Mutations in a minibinder designed against a DUF4286 domain-containing protein

The target is a DUF4286 domain-containing protein from Flavobacteriales.

Target sequence: MIYYNVTINIDQTVEQTWLSWMQNKHIAEVLATGLFQQARMVKIKTDQADGSTSYAVQYTADSMDDLDQYYREHAPRLREEGLQLFGDKMLAFRTELEHISDHYPQK

Starting binder sequence: DSDELVRVIELILKPELGDRAYVEVASREDRIVDIELIVYVDDSDDEWEIYQQILRVLIANRGIFRSYGVSEIFIRLIPDRR

Backbone model:
Amino acid sequence: MIYYNVTINIDQTVEQTWLSWMQNKHIAEVLATGLFQQARMVKIKTDQADGSTSYAVQYTADSMDDLDQYYREHAPRLREEGLQLFGDKMLAFRTELEHISDHYPQK
Amino acid sequence: DSDELVRVIELILKPELGDRAYVEVASREDRIVDIELIVYVDDSDDEWEIYQQILRVLIANRGIFRSYGVSEIFIRLIPDRR
């Protein structure tokens, strides 16, 4: 199981528009590819002097094969959507994480 | 021009990562990003902590990326087997 983590630093002038687009359209389009089981979106609680804010979306893929298929077949067009709307006001960082284990409190 | 950006990124990361960070211009055919940052990690490293340290530094210096027209960065953590 692979986590495709996308961290986005977004300019304050477009933040609310970007949040609405992410939550109401873009994440659903990524999930509609059928290559991810779920997505989790979080706000990164740090203060930037320039007023920008950072968020992360973690997409869960079953395997690197599914994630590589996403890169090959879907990622170019889905990247273009964000680029056309937000341009240089959005800075995105991507990484791949392998799931090792989940731990829970003992009962 | 791209060589200059690579050197600047490696320079701002050196205090945190030393010589473990290597930057290359990404192929757009294989990845949908402008650059790829490669960081070598060993078995003792917490990869998530290292990733968060990298993000903190890069976001604090985000003006550099705007100056070079870079908006999408792939960060790859690779086991160091040297």

All structures and binding outcomes described here are computed predictions rather than measurements.

1. With asparagine in place of Glu72 and methionine in place of Phe74, predicted affinity improves over the starting design. Binder Glu72 forms salt bridges with target Arg79 and Arg94, whereas asparagine lies against both and hydrogen-bonds to Arg94. Methionine keeps the ring's contact with target Arg94 but leaves Thr95 and Glu96. Either change in this binder strand could be responsible, and the mutant becomes the reference.

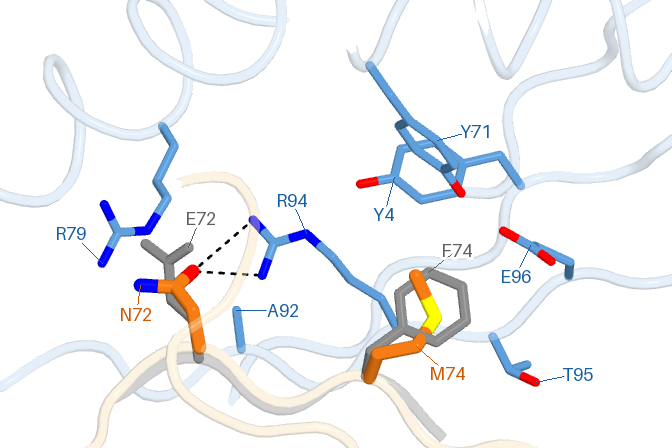
Asparagine in place of Glu72 and methionine in place of Phe74 near target Arg79, Arg94 and Glu96, with old side chains gray, new ones orange and target residues blue. These views use one predicted model apiece and draw its polar contacts as dashes; the text counts only contacts that most of the models share.

2. Given valine in place of Ile73 and phenylalanine in place of Arg76, the binder is expected to bind about as well as the reference, which stays. Valine loses target Leu91 but retains contact with Phe93 and the backbone hydrogen bonds to Ala92 and Arg94. Phenylalanine gives up the salt bridge to target Glu96, suggesting that this ion pair is dispensable.

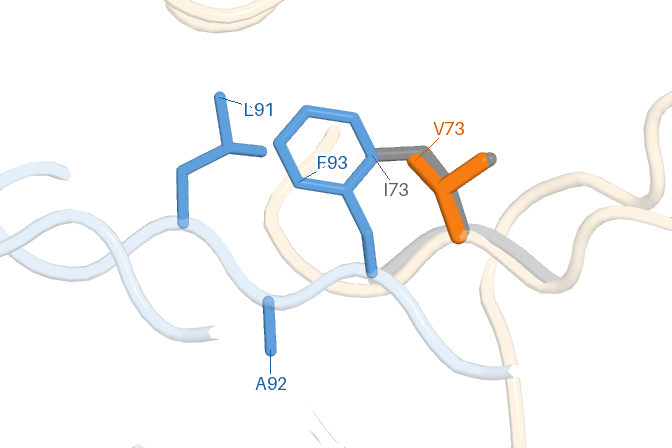
Valine in place of Ile73, beside target Leu91, Ala92 and Phe93.

3. When tyrosine is put in place of Ile59 and tryptophan in place of Met74, predicted binding falls sharply. In the reference, the binder's helical Ile59 rests against target Asn9, Gln48 and Phe93, and Met74 against target Arg94. The larger rings may not fit, but the mutant has no reliable placement from which to judge.

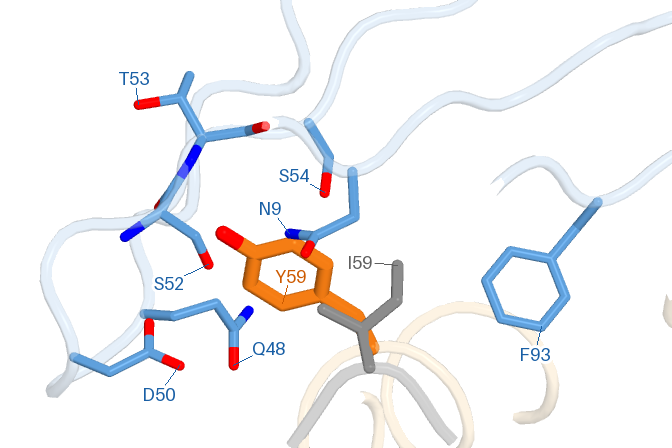
Tyrosine in place of Ile59, laid onto the earlier design's pose near target Asn9, Gln48 and Phe93.

4. Relative to the reference, valine in place of Ile59 and glutamate in place of Asn72 are predicted to disfavor complex formation. Valine still touches target Asn9 and Phe93 but no longer Gln48. Glutamate restores the salt bridges to target Arg79 and Arg94, so added charge pairing evidently does not guarantee a better design.

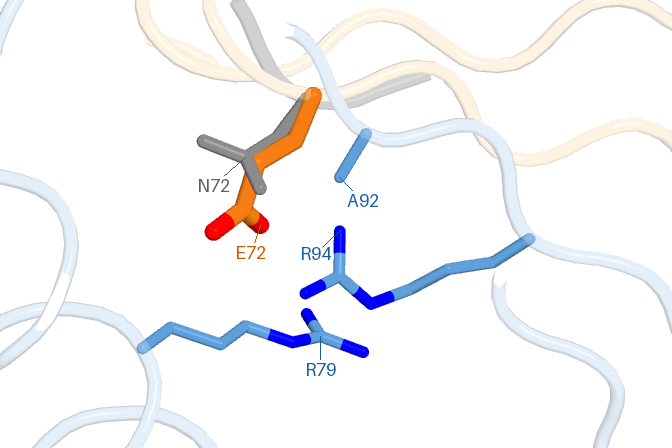
Glutamate in place of Asn72, with target Arg79, Ala92 and Arg94.

5. The next mutant has glutamate in place of Tyr51 and asparagine in place of Met74, and the prediction is greatly reduced binding. Like the helical tyrosine, glutamate touches target Thr95, and it adds hydrogen bonds to Asn5 and Thr95. Asparagine only grazes target Arg79 and Arg94, while the binder's Ile32 loses several contacts. The new polar bonds may not repay the lost nonpolar surface.

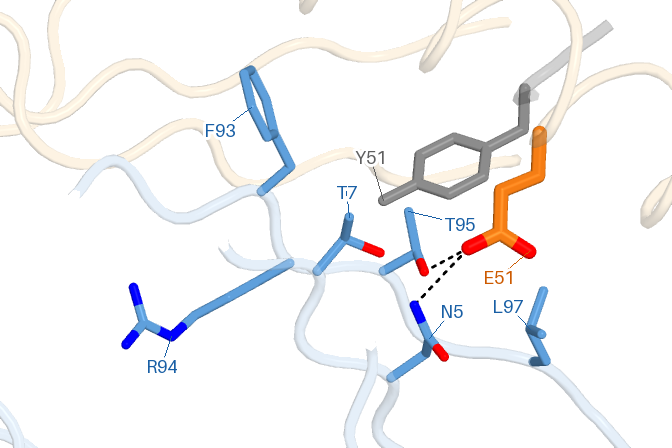
Glutamate in place of Tyr51, near target Asn5, Thr95 and Leu97.

6. For threonine in place of Asp34 and arginine in place of Leu58, the computed result is a large loss. The binder's loop residue Asp34 pairs with target Arg79, and its helical Leu58 lies against target Phe93. No dependable complex emerges for the mutant, so the cost of removing the acid or placing a charge on this hydrophobic patch remains conjecture.

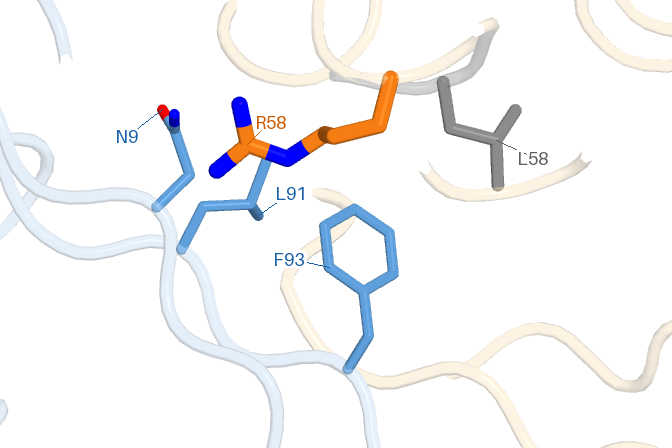
Arginine in place of Leu58, laid onto the earlier design's pose near target Asn9, Leu91 and Phe93.

7. With glutamine in place of Tyr51 and phenylalanine in place of Ile73, predicted affinity diminishes. Glutamine keeps contact with target Thr95 and adds a hydrogen bond to it, while phenylalanine retains isoleucine's partners, including target Leu91 and Phe93. The binder's Ile32, however, loses target Tyr71, Ala75 and Arg79, which suggests a less favorable seating.

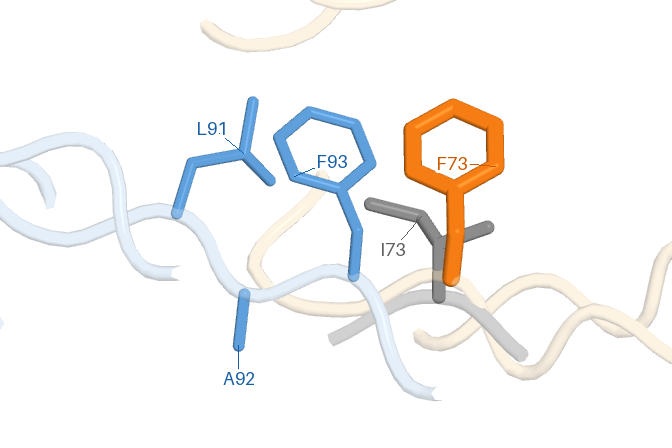
Phenylalanine in place of Ile73, beside target Leu91, Ala92 and Phe93.

8. Given phenylalanine in place of Leu55 and leucine in place of Ile75, the binder will likely bind far less well. The helical phenylalanine adds target Ser54 to the existing contacts with Thr7 and Phe93. In the strand, leucine touches target Thr95 but loses Phe93 and the backbone hydrogen bond to Thr95. Both mutations may disturb a close fit around target Phe93.

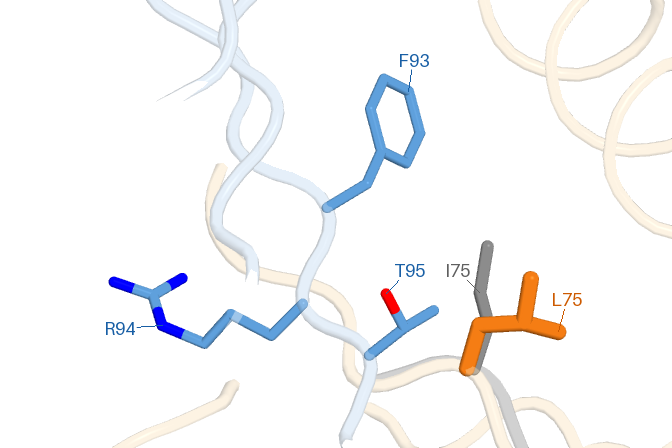
Leucine in place of Ile75, with target Phe93, Arg94 and Thr95.

9. When glutamate is put in place of Arg31 and valine in place of Leu55, predicted binding rises. The binder's loop arginine only brushes target Arg79, whereas glutamate touches Pro76 and makes a backbone hydrogen bond to Arg79. Valine keeps target Thr7 and Phe93, and binder Tyr51 gains a hydrogen bond to Thr7. Relief of like-charge repulsion or a closer helix fit could explain the gain. Both mutations enter the reference.

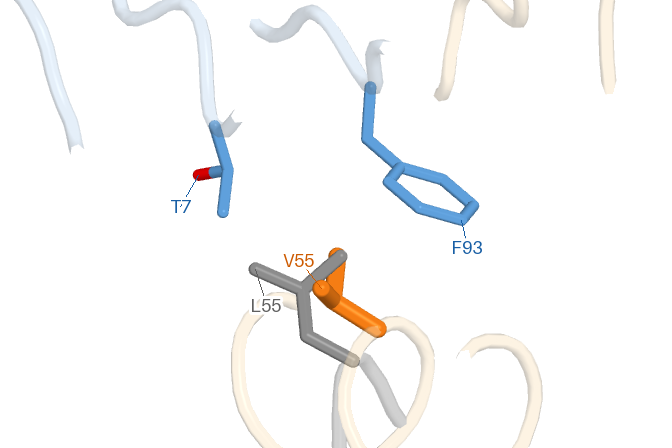
Valine in place of Leu55, beside target Thr7 and Phe93.

10. Relative to this reference, lysine in place of Ile73 and threonine in place of Ile75 are predicted to disfavor the complex strongly. Both isoleucines touch target Phe93 while their backbones bond to the target's strand. Polar side chains plausibly suit this patch poorly, although the mutant's position is too uncertain to assign contacts.

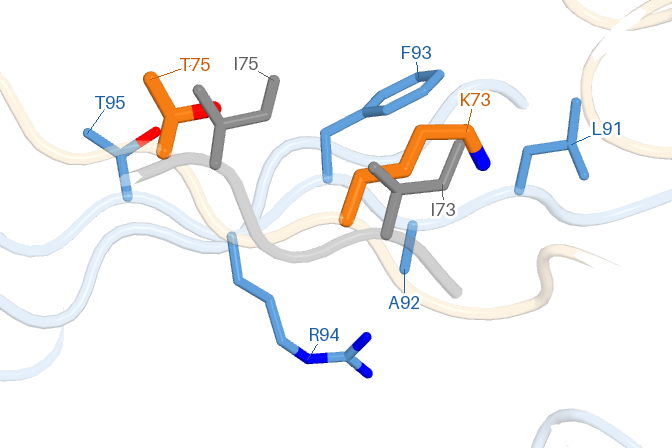
Lysine in place of Ile73 and threonine in place of Ile75, near target Leu91, Phe93 and Thr95.

11. A mutant with glutamine in place of both Tyr51 and Arg76 is predicted to bind much more weakly. Binder Gln51 hydrogen-bonds to target Thr95 but loses tyrosine's bonds to Thr7 and the Phe93 backbone. Binder Gln76 replaces the salt bridge to target Glu96 with a hydrogen bond. Since mutant 2 tolerates losing that bridge, removal of the ring is the likelier cause.

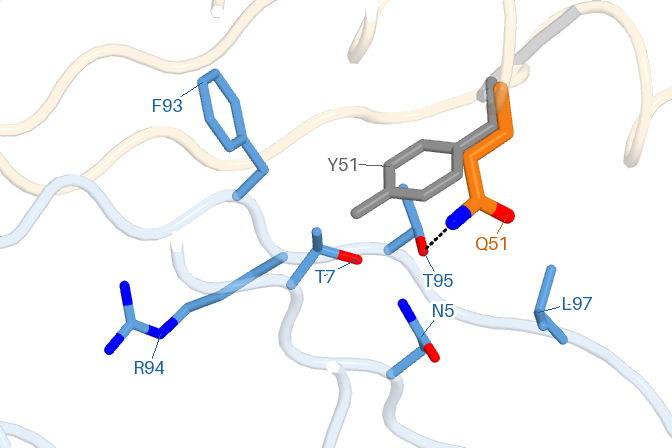
Glutamine in place of Tyr51, near target Thr7, Phe93 and Thr95.

12. For proline in place of Ile59 and serine in place of Phe65, the modelled outcome is a large loss. Proline keeps contact with target Asn9 and Phe93 but may distort the binder's helix. Serine touches target Asp88 and gives up the ring's hydrophobic contact with Leu91. Binder Arg62 also loses its salt bridge to target Asp50.

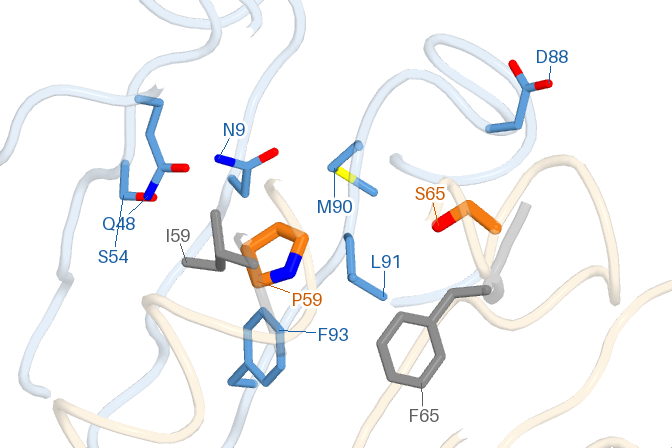
Proline in place of Ile59 and serine in place of Phe65, with target Asn9, Asp88, Leu91 and Phe93.

13. With glutamine in place of Leu58 and lysine in place of Arg76, predicted affinity drops steeply. Glutamine still meets target Phe93, but with a polar amide, and lysine scarcely reaches target Glu96. Read alongside mutants 2 and 6, this suggests that the binder's nonpolar Leu58 matters more than the ion pair.

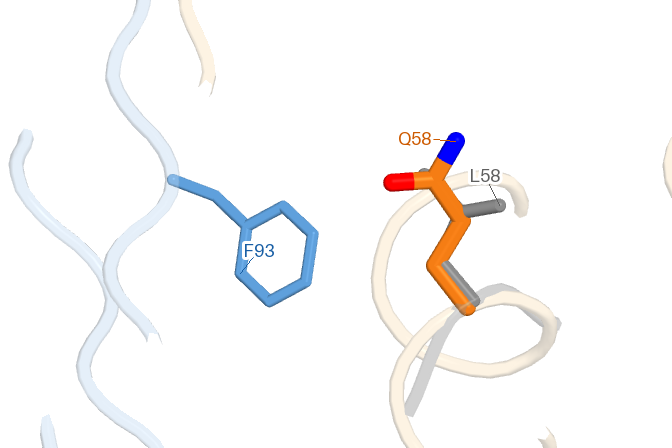
Glutamine in place of Leu58, beside target Phe93.

14. Given isoleucine in place of Trp48 and valine in place of Ser71, the binder is expected to bind less well. The helical tryptophan covers target Asn5 and Leu97, whereas isoleucine hardly reaches Leu97. Valine preserves the loop's backbone bond to target Ala92 and adds contact with Leu83, which may not offset the missing indole.

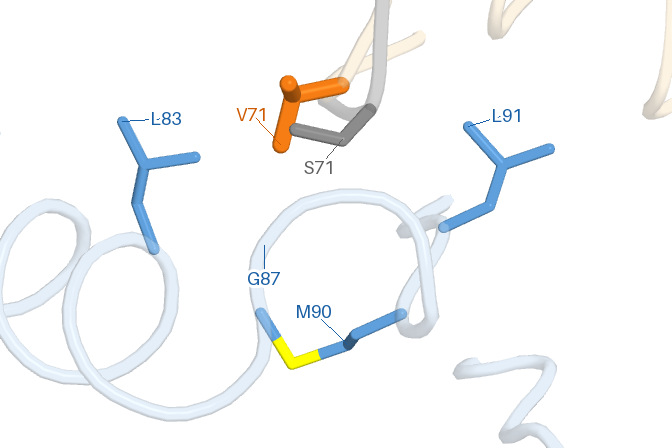
Valine in place of Ser71, near target Leu83, Met90 and Leu91.

15. When arginine is put in place of Pro15 and phenylalanine in place of Arg66, predicted binding goes up. Binder position 15 makes no lasting target contact with either residue. At position 66, a salt bridge to target Asp88 gives way to a ring lying along Asp88, Lys89, Met90 and Leu91. This broader packing is the likelier explanation, though an indirect effect of binder Arg15 is possible. The mutant becomes the reference.

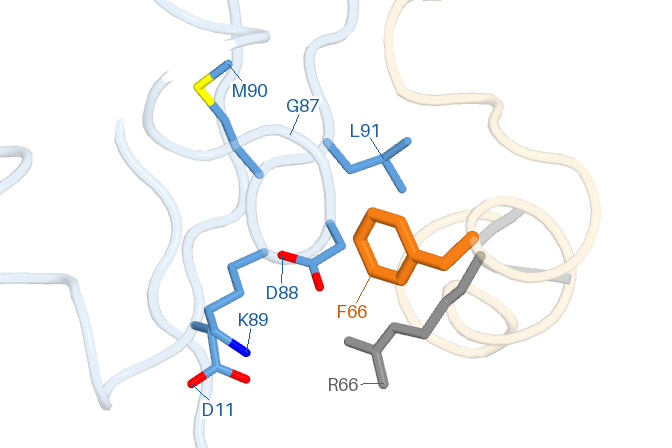
Phenylalanine in place of Arg66, beside target Asp88, Lys89, Met90 and Leu91.

16. Relative to the reference, lysine in place of Phe66 and glutamate in place of Met74 are predicted to disfavor association. Of the ring's partners, lysine keeps only target Asp88. Glutamate abandons methionine's contacts with target Tyr71 and Arg94 and sits close to the like-charged Glu96. Lost packing and repulsion may both contribute.

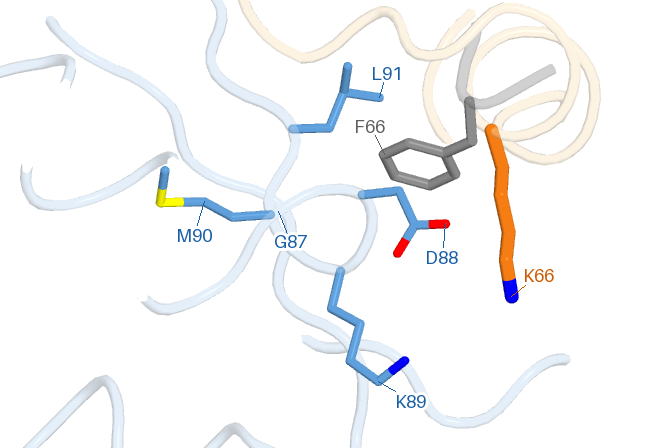
Lysine in place of Phe66, near target Asp88, Lys89, Met90 and Leu91.

17. A mutant with phenylalanine in place of both Tyr51 and Leu77 shows essentially unchanged predicted binding, and the reference stays. Binder Phe51 lacks tyrosine's hydrogen bonds to target Asn5, Thr7 and the Phe93 backbone, but lies against Thr7, Phe93 and Thr95. Position 77 only skims target Thr95 with either residue. The ring at binder position 51 thus seems more important than its hydroxyl.

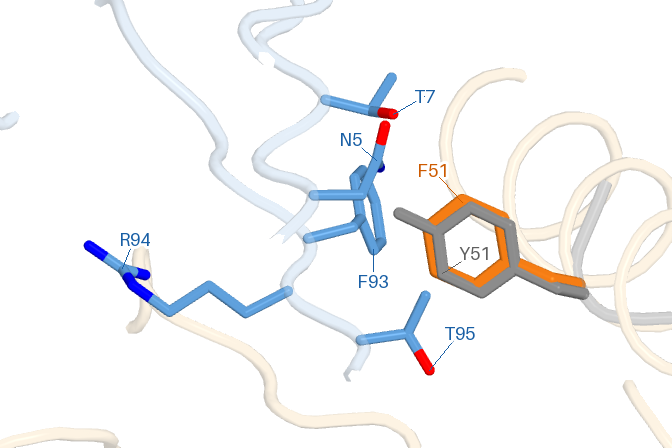
Phenylalanine in place of Tyr51, with target Asn5, Thr7, Phe93 and Thr95.

18. For proline in place of Ala60 and lysine in place of Arg62, the computed outcome is neutral, and neither is kept. Binder position 60 has no persistent target contact before or after. Lysine retains the hydrogen bond to target Asn9 and the salt bridge to Asp50, losing Asp11 but gaining a hydrogen bond to Ser52. Either basic residue appears to suit this acidic patch.

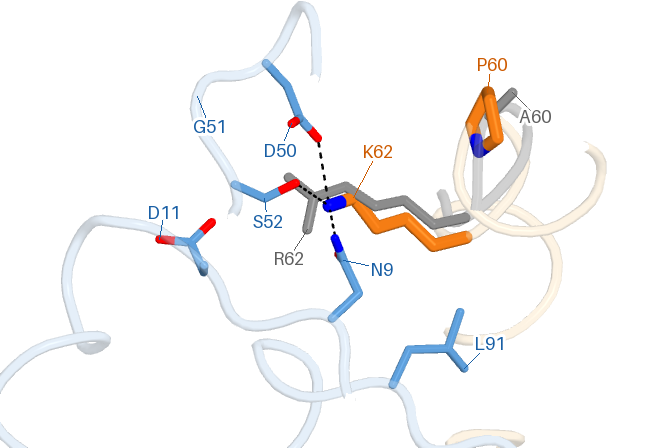
Lysine in place of Arg62 and proline in place of Ala60, near target Asn9, Asp11, Asp50 and Ser52.

The best design is mutant 15, which is predicted to bind far better than the starting binder, with a confidently modelled interface. It carries Arg15, Glu31, Val55, Phe66, Asn72 and Met74.

Final binder sequence: DSDELVRVIELILKRELGDRAYVEVASREDEIVDIELIVYVDDSDDEWEIYQQIVRVLIANRGIFFSYGVSNIMIRLIPDRR

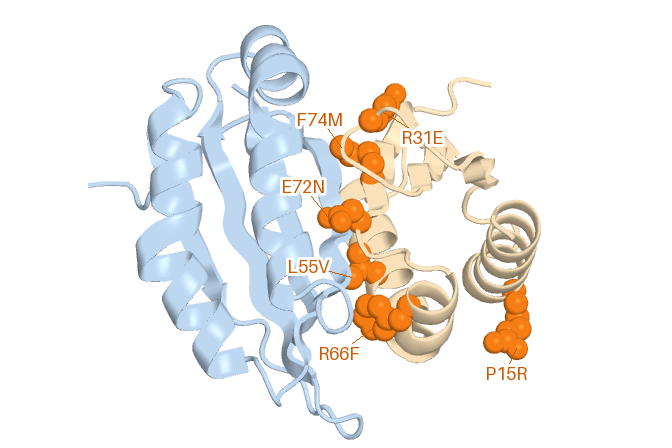
The final complex, with the target pale blue, the binder pale orange and side chains that differ from the start as orange spheres.

Because the mutations come in pairs, preferences at single positions are inferences. The predictions favor a binder whose residues 71, 73 and 75 bond through their backbones to the target strand from Ala92 to Thr95. Around target Phe93 they favor aliphatic binder side chains: Val55, Leu58, Ile59, Ile75 and isoleucine or valine at 73. Aromatic binder residues flank this core, with Trp48 at target Asn5 and Leu97, tyrosine or phenylalanine at 51 over target Thr95, and Phe65 and Phe66 near target Leu91.

At the margins, the favored binder has Asn72 and Met74 against target Arg94, Ile32 against the target's helix, Glu31 and Asp34 in the loop near target Arg79, and a basic residue at 62 facing target Asp50. The salt bridge to target Glu96 appears optional. The predictions argue against polar or bulky replacements in the aliphatic core, removal of the flanking rings, and tryptophan, asparagine or glutamate at binder position 74.